# Editing a nanobody against a Marsarchaeota nucleotidyl transferase domain protein

The target is a polymerase nucleotidyl transferase domain-containing protein from Candidatus Marsarchaeota.

Target sequence: MEPLRTLKTLKAWRSLVDTIKTELKEHFEEMYVYGSVLTGRLTGSSDIDVILVCTNCNVTQAKIMAYQIIEKKIGYENSLLFDITVIKYENKHKPPYLWLLKGAQRIF

Starting nanobody, numbered sequentially rather than by an antibody scheme: EVQLVESGGGLVQPGRSLTLSCAASGFTFSPSYMGWYRQAPGKQRELVAAIHIKVIQYADSVKGRFTISRDNAKNSIYLQMNSLRPEDTALYYCAAKRSYDGPAYWGQGTQVTVSS

Computed backbone of the complex, before any changes:
């Protein structure tokens, strides 16, 4: 069923991330994963929480582009599992990202 | 055959609210982009609100007053329009794309008229 399929896919989140990271690296300086996928406390409503860091970008347009890349690589339904936040480099050292990134796994 | 069916339009007084609905059918795979556009007489069609996956965009003129939402199971989107103004008067169209770079499919539109 959909919740069990979603949970199984969330447990394999590293594979999805590996699939999308190469093209994302062409457009973003850094990528982090944080949240429940790292703690293993997953439910069918959990997301793959991602922070992408850019320099000299419009964060709204960059988020649109990120989801376009993700959709292209893993399809629409798997893209729905991702919760993308784009921040500028200067904001990574400010709350709340200062604290979020301390617990995050850096992907590139 | 792809069909987009809008509903919920009507005549309302300024300051009131309406909810528009759009149901999409005939897509083999759910469209990744759905949105609302509007066209007033003598003006070009303009974006009102759209959802692509989890990205939501609003026209500046409606931010804070309108809210778009999507029910993925029904391939339906909704537009909650609060604090309506006469300048919101337009024919409102639903649009969908299979993918962001693909062509748009359009509904026939639903009329919203805001007048005293």
């Amino acid at each position: 069923m959909e919740p069990l399929r979603t949970l199984k896919t969330l447990k394999a989140w590293r594979s999805l991330v590996d699939t999308i990271k190469t093209e994302l690296k062409e457009h973003f300086e850094e990528m982090y994963v944080y949240g429940s996928v790292l703690t293993g406390r997953l439910t069918g409503s959990s997301d793959i929480d991602v922070i992408l860091v850019c320099t000299n970008c419009n964060v709204t347009q960059a988020k649109i582009m990120a989801y376009q890349i993700i959709e292209k690589k893993i399809g629409y339904e798997n893209s729905l599992l991702f919760d993308i936040t784009v921040i500028k480099y200067e904001n990574k050292h400010k709350p709340p990202y200062l604290w979020l990134l301390k617990g995050a796994q850096r992907i590139f | 055959e792809v069909q987009l069916v809008e509903s919920g339009g009507g005549l309302v007084q300024p300051g009131r609210s309406l909810t528009l609905s759009c149901a999409a059918s005939g897509f083999t795979f759910s469209p990744s982009y759905m949105g609302w556009y509007r066209q007033a007489p003598g003006k070009q069609r303009e974006l009102v609100a759209a959802i692509h996956i989890k990205v939501i965009q609003y026209a500046d003129s409606v931010k804070g007053r309108f809210t778009i939402s999507r029910d993925n199971a029904k391939n339906s989107i909704y537009l909650q329009m609060n604090s309506l103004r006469p300048e919101d008067t337009a024919l409102y169209y639903c649009a969908a794309k299979r993918s962001y770079d693909g062509p748009a499919y359009w509904g026939q539109g639903t009329q919203v008229t805001v007048s005293s």

All structures and effects on binding here are computed rather than measured, and reflect how a structure prediction model judges the interface.

## 1. Serine 32 to alanine, glutamine 57 to glycine

Changing serine 32 to alanine in CDR1 and glutamine 57 to glycine in CDR2 sharply decreases predicted affinity. In the starting nanobody, Ser32 hydrogen-bonds to target Glu71 and rests against target Tyr76, while Gln57 lies on target Ile64. The mutant cannot be placed reliably. Losing either the hydroxyl or the cover over Ile64 could be responsible.

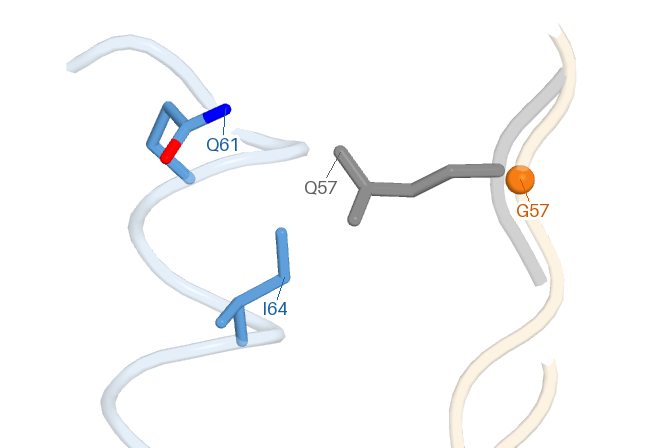
Glutamine 57 to glycine, overlaid on the earlier pose near target Gln61 and Ile64, with the old side chain gray, the new residue orange and the target blue. Throughout, dashed lines are the polar contacts of just the one model drawn; the discussion ignores those that don't recur across predictions.

## 2. Histidine 52 to glutamine

With histidine 52 changed to glutamine in CDR2, the nanobody is a far poorer predicted binder. His52 sits against target Tyr67 and Gln68 and hydrogen-bonds to Glu71, whereas the mutant has no dependable pose. Glutamine can also form hydrogen bonds, so the missing ingredient may be the flat ring.

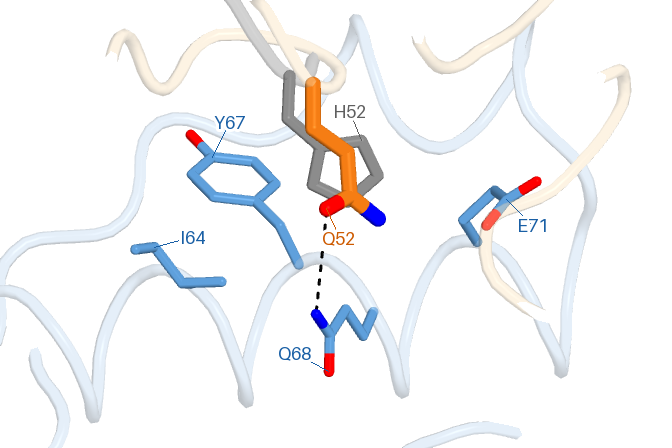
Histidine 52 to glutamine, beside target Ile64, Tyr67, Gln68 and Glu71.

## 3. Glutamine 57 to leucine, arginine 98 to glutamate

This mutant combines glutamine 57 to leucine in CDR2 with arginine 98 to glutamate in CDR3, and predicted binding is greatly improved. It becomes the incumbent, the best design so far, and both edits carry forward.

Leu57 meets target Ile64 as glutamine does, and residue 98 only grazes target Glu71 before and after. Leucine plausibly makes a better hydrophobic partner for isoleucine. The contacts offer no clear reason to favor Glu98, but neither edit is tested alone, so the gain belongs to the pair.

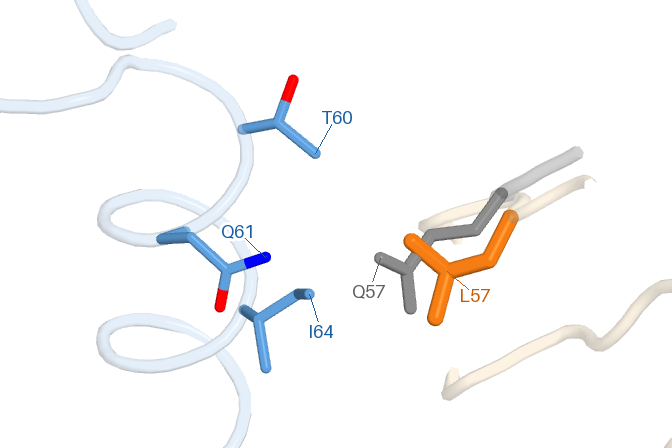
Glutamine 57 to leucine, with target Thr60, Gln61 and Ile64.

## 4. Leucine 57 to glutamate

Taking leucine 57 to glutamate is predicted to diminish binding considerably. Glu57 trades contact with target Ile64 for a hydrogen bond to target Gln61, and the nanobody's Tyr100 also comes off Ile64. One polar bond seems poor compensation for uncovering that hydrophobic side chain.

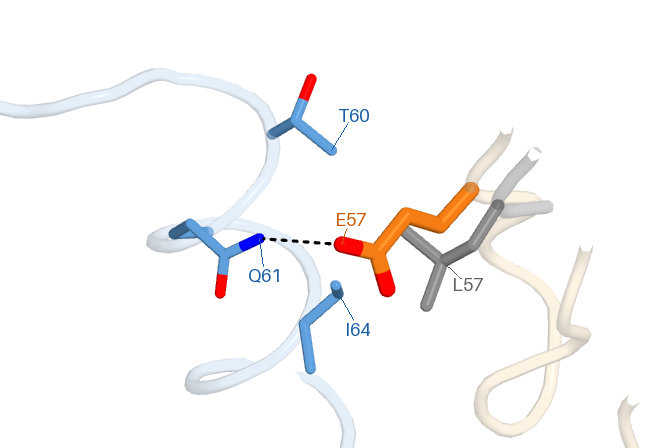
Leucine 57 to glutamate, with target Thr60, Gln61 and Ile64.

## 5. Serine 99 to tyrosine

The CDR3 edit serine 99 to tyrosine gives a much poorer predicted binder. Ser99 only brushes target Glu71, yet the mutant loses any trustworthy placement. So faint a contact does not explain the result, though a bulky ring might disturb the loop.

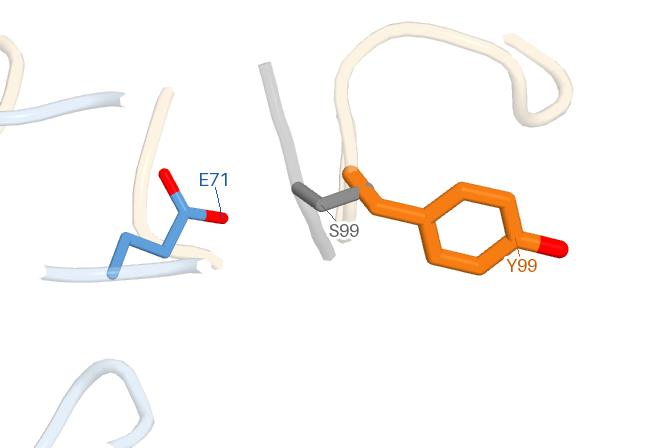
Serine 99 to tyrosine, overlaid on the earlier pose near target Glu71.

## 6. Tyrosine 100 to phenylalanine

When CDR3 tyrosine 100 goes to phenylalanine, predicted affinity decreases steeply. In the incumbent, Tyr100 lies across target Ile64 and Gln68, and its backbone hydrogen-bonds to target Glu71. Phe100 keeps only the Gln68 contact. The hydroxyl is the sole chemical difference, so it may help position the ring and its loop.

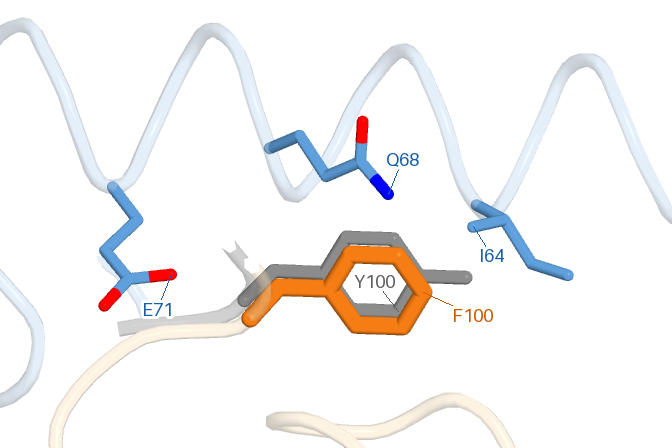
Tyrosine 100 to phenylalanine, against target Ile64, Gln68 and Glu71.

## 7. Proline 31 to arginine, serine 99 to asparagine

Pairing proline 31 to arginine in CDR1 with serine 99 to asparagine in CDR3 leaves predicted binding greatly reduced. Pro31 and Ser99 make only glancing contact with target Tyr76 and Glu71, respectively, and the mutant's pose is uncertain. Altered loop shape is a possible cause, since proline restrains the backbone, but the edits cannot be separated.

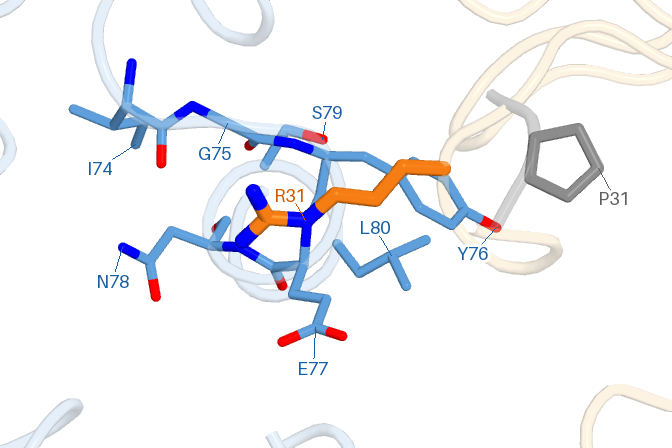
Proline 31 to arginine, overlaid on the earlier pose beside target Ile74 through Leu80.

## 8. Lysine 54 to threonine

Switching lysine 54 to threonine in CDR2 yields a mutant predicted to bind far worse. Lys54 forms a salt bridge with target Asp47, lies along target Tyr67 and Leu80, and hydrogen-bonds to the target backbone at Leu80 and Phe82. With threonine, no convincing complex emerges. Lysine's reach and charge apparently outweigh any repulsion from nearby target Arg5.

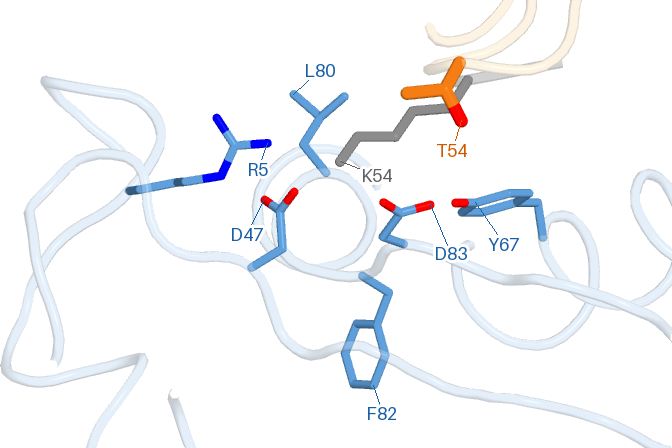
Lysine 54 to threonine, overlaid on the earlier pose among target Arg5, Asp47, Tyr67, Leu80 and Phe82.

## 9. Tyrosine 100 to tryptophan

Here tyrosine 100 goes to tryptophan, and predicted affinity decreases. Trp100 retains the contact with target Gln68 and the backbone hydrogen bond to target Glu71, but misses target Ile64. Keeping that bond may be why it costs less than phenylalanine does.

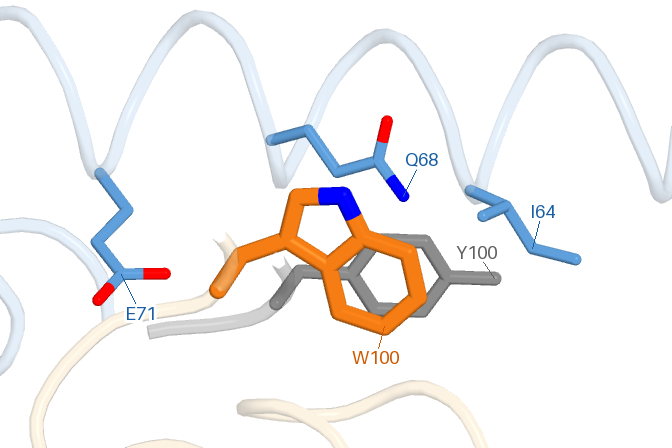
Tyrosine 100 to tryptophan, against target Ile64, Gln68 and Glu71.

## 10. Proline 31 to tyrosine, serine 32 to tryptophan

Two CDR1 edits, proline 31 to tyrosine and serine 32 to tryptophan, are together predicted to diminish binding severely. Pro31 skims target Tyr76, while Ser32 nestles against it and hydrogen-bonds to target Glu71. The mutant finds no reliable orientation, perhaps because two large aromatics crowd a spot that suits small residues.

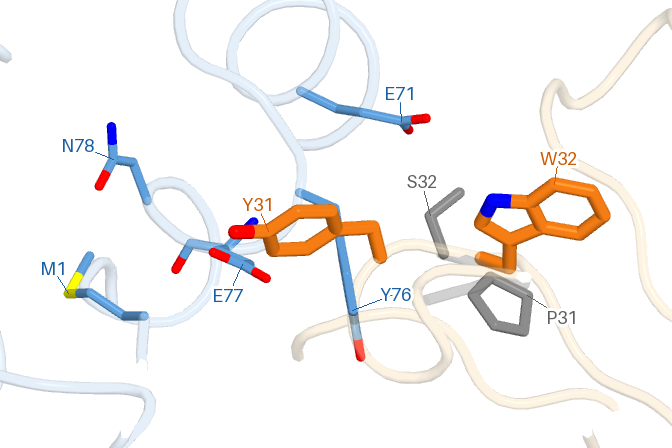
Proline 31 to tyrosine and serine 32 to tryptophan, overlaid on the earlier pose near target Glu71, Tyr76 and Glu77.

## 11. Serine 30 to histidine, serine 99 to glutamine

With serine 30 changed to histidine in CDR1 and serine 99 to glutamine in CDR3, the nanobody is predicted to bind much worse. His30 touches target Tyr76 as serine does, and Gln99 makes fuller contact with target Glu71 than Ser99. These contacts leave the drop unexplained.

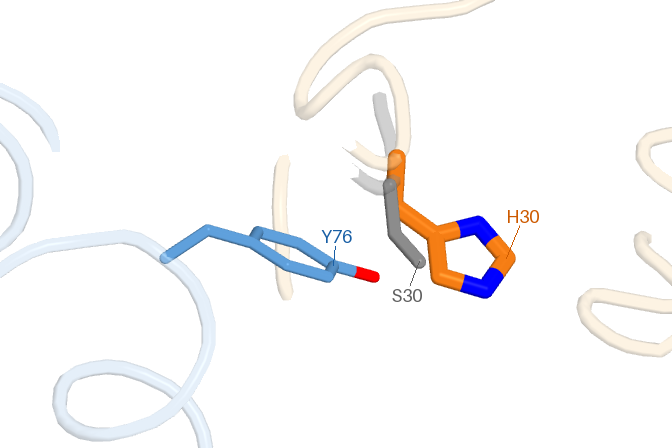
Serine 30 to histidine, next to target Tyr76.

## 12. Serine 30 to arginine, tyrosine 100 to isoleucine

Combining serine 30 to arginine with tyrosine 100 to isoleucine strongly reduces predicted binding. Arg30 stays on target Tyr76 and adds a salt bridge to target Glu77, but the nanobody's framework Arg70 loses its hydrogen bond to Tyr76. Ile100 keeps target Gln68 while giving up Ile64 and the backbone bond to Glu71. That resembles mutant 6, although either edit could contribute here.

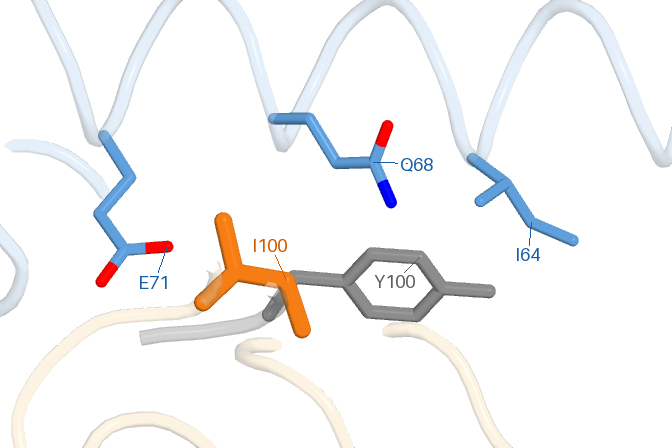
Tyrosine 100 to isoleucine, against target Ile64, Gln68 and Glu71.

## 13. Isoleucine 53 to alanine, tyrosine 100 to lysine

Editing isoleucine 53 to alanine in CDR2 and tyrosine 100 to lysine in CDR3 makes a far poorer predicted binder. Ile53 is tucked among target Tyr67, Glu71, Tyr76, Ser79 and Leu80, and Tyr100 covers target Ile64 and Gln68. The mutant has no credible pose. Alanine probably leaves a cavity, and lysine may be a poor substitute for the ring.

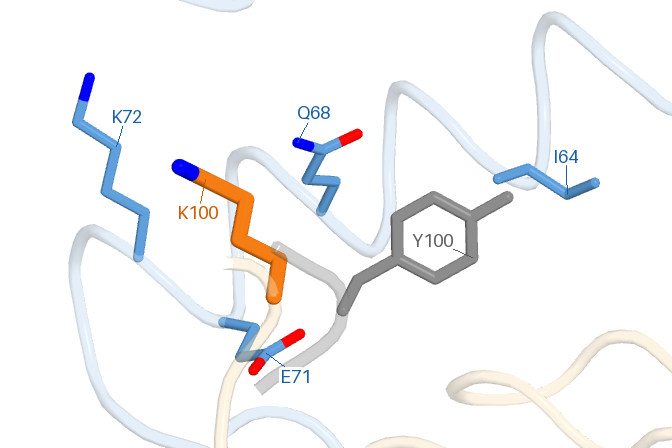
Tyrosine 100 to lysine, overlaid on the earlier pose near target Ile64, Gln68, Glu71 and Lys72.

## 14. Isoleucine 53 to tyrosine

On changing isoleucine 53 to tyrosine, predicted affinity decreases sharply. Isoleucine fits the pocket lined by target Tyr67, Tyr76 and Leu80, while the mutant cannot be positioned with any certainty. The longer, rigid side chain is likely too big for that space.

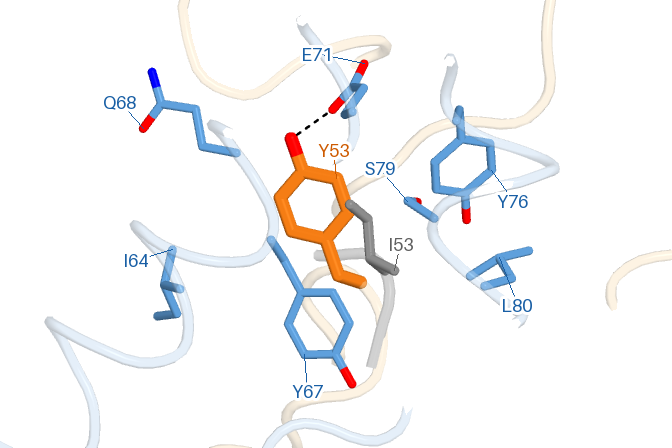
Isoleucine 53 to tyrosine, among target Tyr67, Glu71, Tyr76, Ser79 and Leu80.

## 15. Histidine 52 to phenylalanine, glutamate 98 to proline

This mutant takes histidine 52 to phenylalanine and glutamate 98 to proline, and is predicted to bind far worse. In the incumbent, His52 engages target Tyr67, Gln68 and Glu71, while Glu98 hardly reaches Glu71. The new pose is unreliable. Phenylalanine cannot make histidine's hydrogen bond and proline could distort CDR3, but this mutant alone cannot distinguish the two.

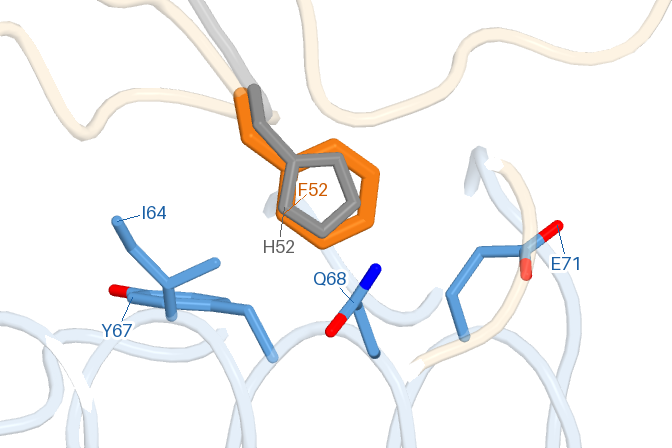
Histidine 52 to phenylalanine, beside target Ile64, Tyr67, Gln68 and Glu71.

## 16. Aspartate 101 to tyrosine

After the CDR3 edit aspartate 101 to tyrosine, predicted binding is much reduced. Both residues hydrogen-bond to target Gln68, but the nanobody's neighboring Tyr100 now loses target Ile64. The harm may therefore be indirect, with the added ring shifting its neighbor.

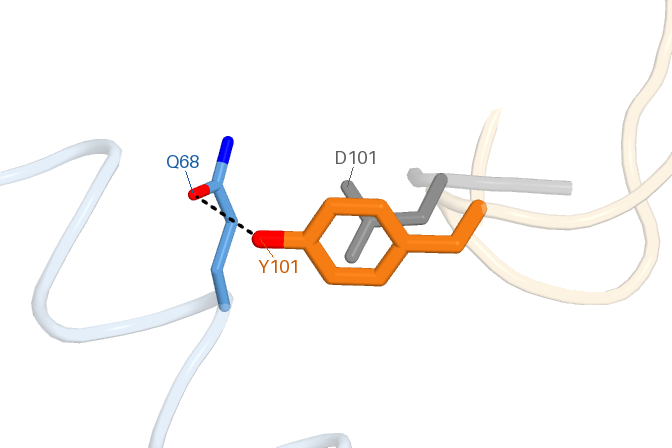
Aspartate 101 to tyrosine, next to target Gln68.

## 17. Histidine 52 to phenylalanine

Made alone, histidine 52 to phenylalanine is predicted to boost binding, and this mutant becomes the incumbent. Phe52 keeps target Tyr67 and Gln68 and also reaches target Ile64. The added hydrophobic contact seems to outweigh losing hydrogen bonds from His52 to target Glu71 and from the nanobody's Lys54 to the backbone of target Phe82.

Together with mutant 2, this suggests that position 52 needs a ring more than a polar group. It also points to Pro98 as the liability in mutant 15.

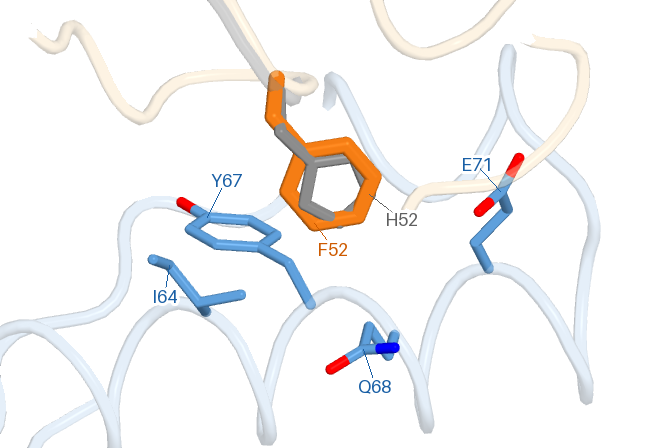
Histidine 52 to phenylalanine, with target Ile64, Tyr67, Gln68 and Glu71.

## 18. Valine 55 to tyrosine

Changing valine 55 to tyrosine in CDR2 produces a much poorer predicted binder than the new incumbent. Val55 sits against Lys63, Ile64 and Tyr67 on a target helix, and the mutant has no well-defined placement. There is probably too little room for a tyrosine ring against that helix.

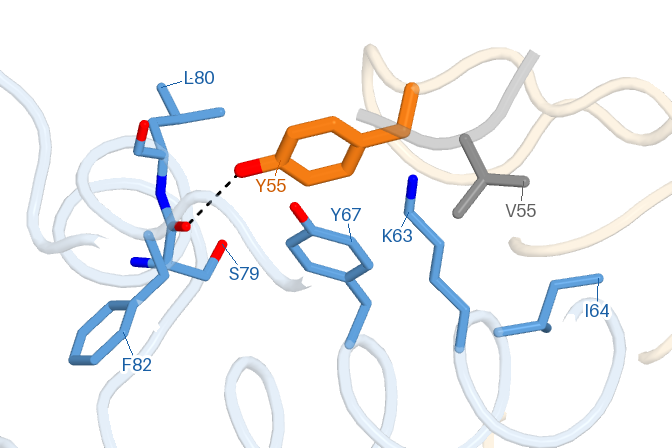
Valine 55 to tyrosine, near target Lys63, Ile64, Tyr67, Leu80 and Phe82.

## 19. Isoleucine 53 to leucine

With isoleucine 53 changed to leucine, predicted affinity decreases greatly. Leu53 meets the same target residues, Tyr67, Glu71, Tyr76, Ser79 and Leu80, so no lost partner accounts for the drop. The side chains are isomers, which suggests that branching next to the backbone matters for pocket fit or loop shape.

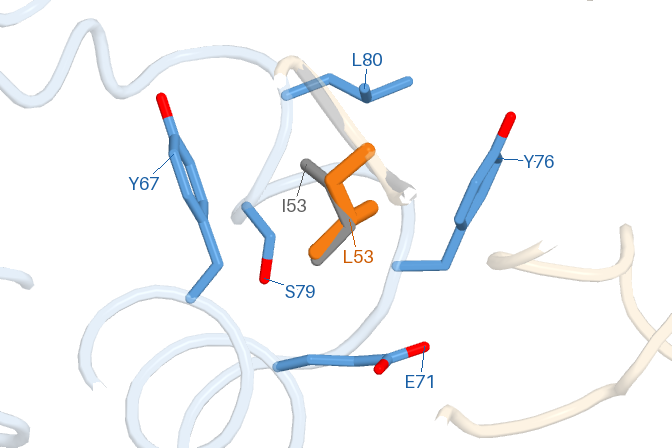
Isoleucine 53 to leucine, among target Tyr67, Glu71, Tyr76, Ser79 and Leu80.

## The final design and what the target wants

The best design is mutant 17, which is predicted to bind far better than the start. It carries histidine 52 to phenylalanine, glutamine 57 to leucine and arginine 98 to glutamate.

Final sequence: EVQLVESGGGLVQPGRSLTLSCAASGFTFSPSYMGWYRQAPGKQRELVAAIFIKVILYADSVKGRFTISRDNAKNSIYLQMNSLRPEDTALYYCAAKESYDGPAYWGQGTQVTVSS

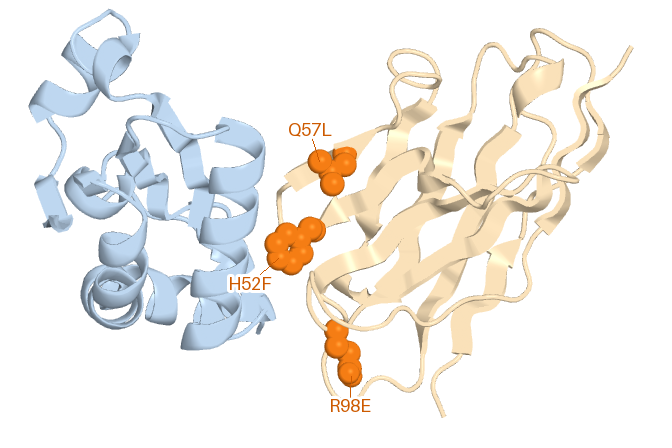
The final complex, with the target pale blue, the nanobody pale orange and the side chains that differ from the start as orange spheres.

The predictions favor an interface built around CDR2. That means an aromatic ring at 52 over target Ile64, Tyr67 and Gln68, and isoleucine at 53 in the pocket lined by target Tyr67, Tyr76 and Leu80. Beside them, a long, positive lysine at 54 reaches target Asp47, and a compact valine at 55 fits against the helix. Leu57 and Glu98 are favored as a pair, with leucine far preferred to glutamate at 57, although neither is among the final model's main contacts.

In CDR3, the favored arrangement is tyrosine at 100 across target Ile64 and Gln68, with Asp101 hydrogen-bonding to Gln68. In CDR1, small serines at 30 and 32 lie against target Tyr76, and Ser32 bonds to target Glu71, though both are tested only in paired edits. Framework Arg70 and Asn72 add hydrogen bonds to target Tyr76.

The predictions argue against tyrosine at nanobody positions 53, 55, 99 or 101, proline at 98, a short neutral residue at 54, and edits that pull Tyr100 off target Ile64. Even conservative swaps at 53 and 100 are costly, and a new hydrogen bond or salt bridge does not rescue predicted binding in the mutants that give up hydrophobic contact with Ile64.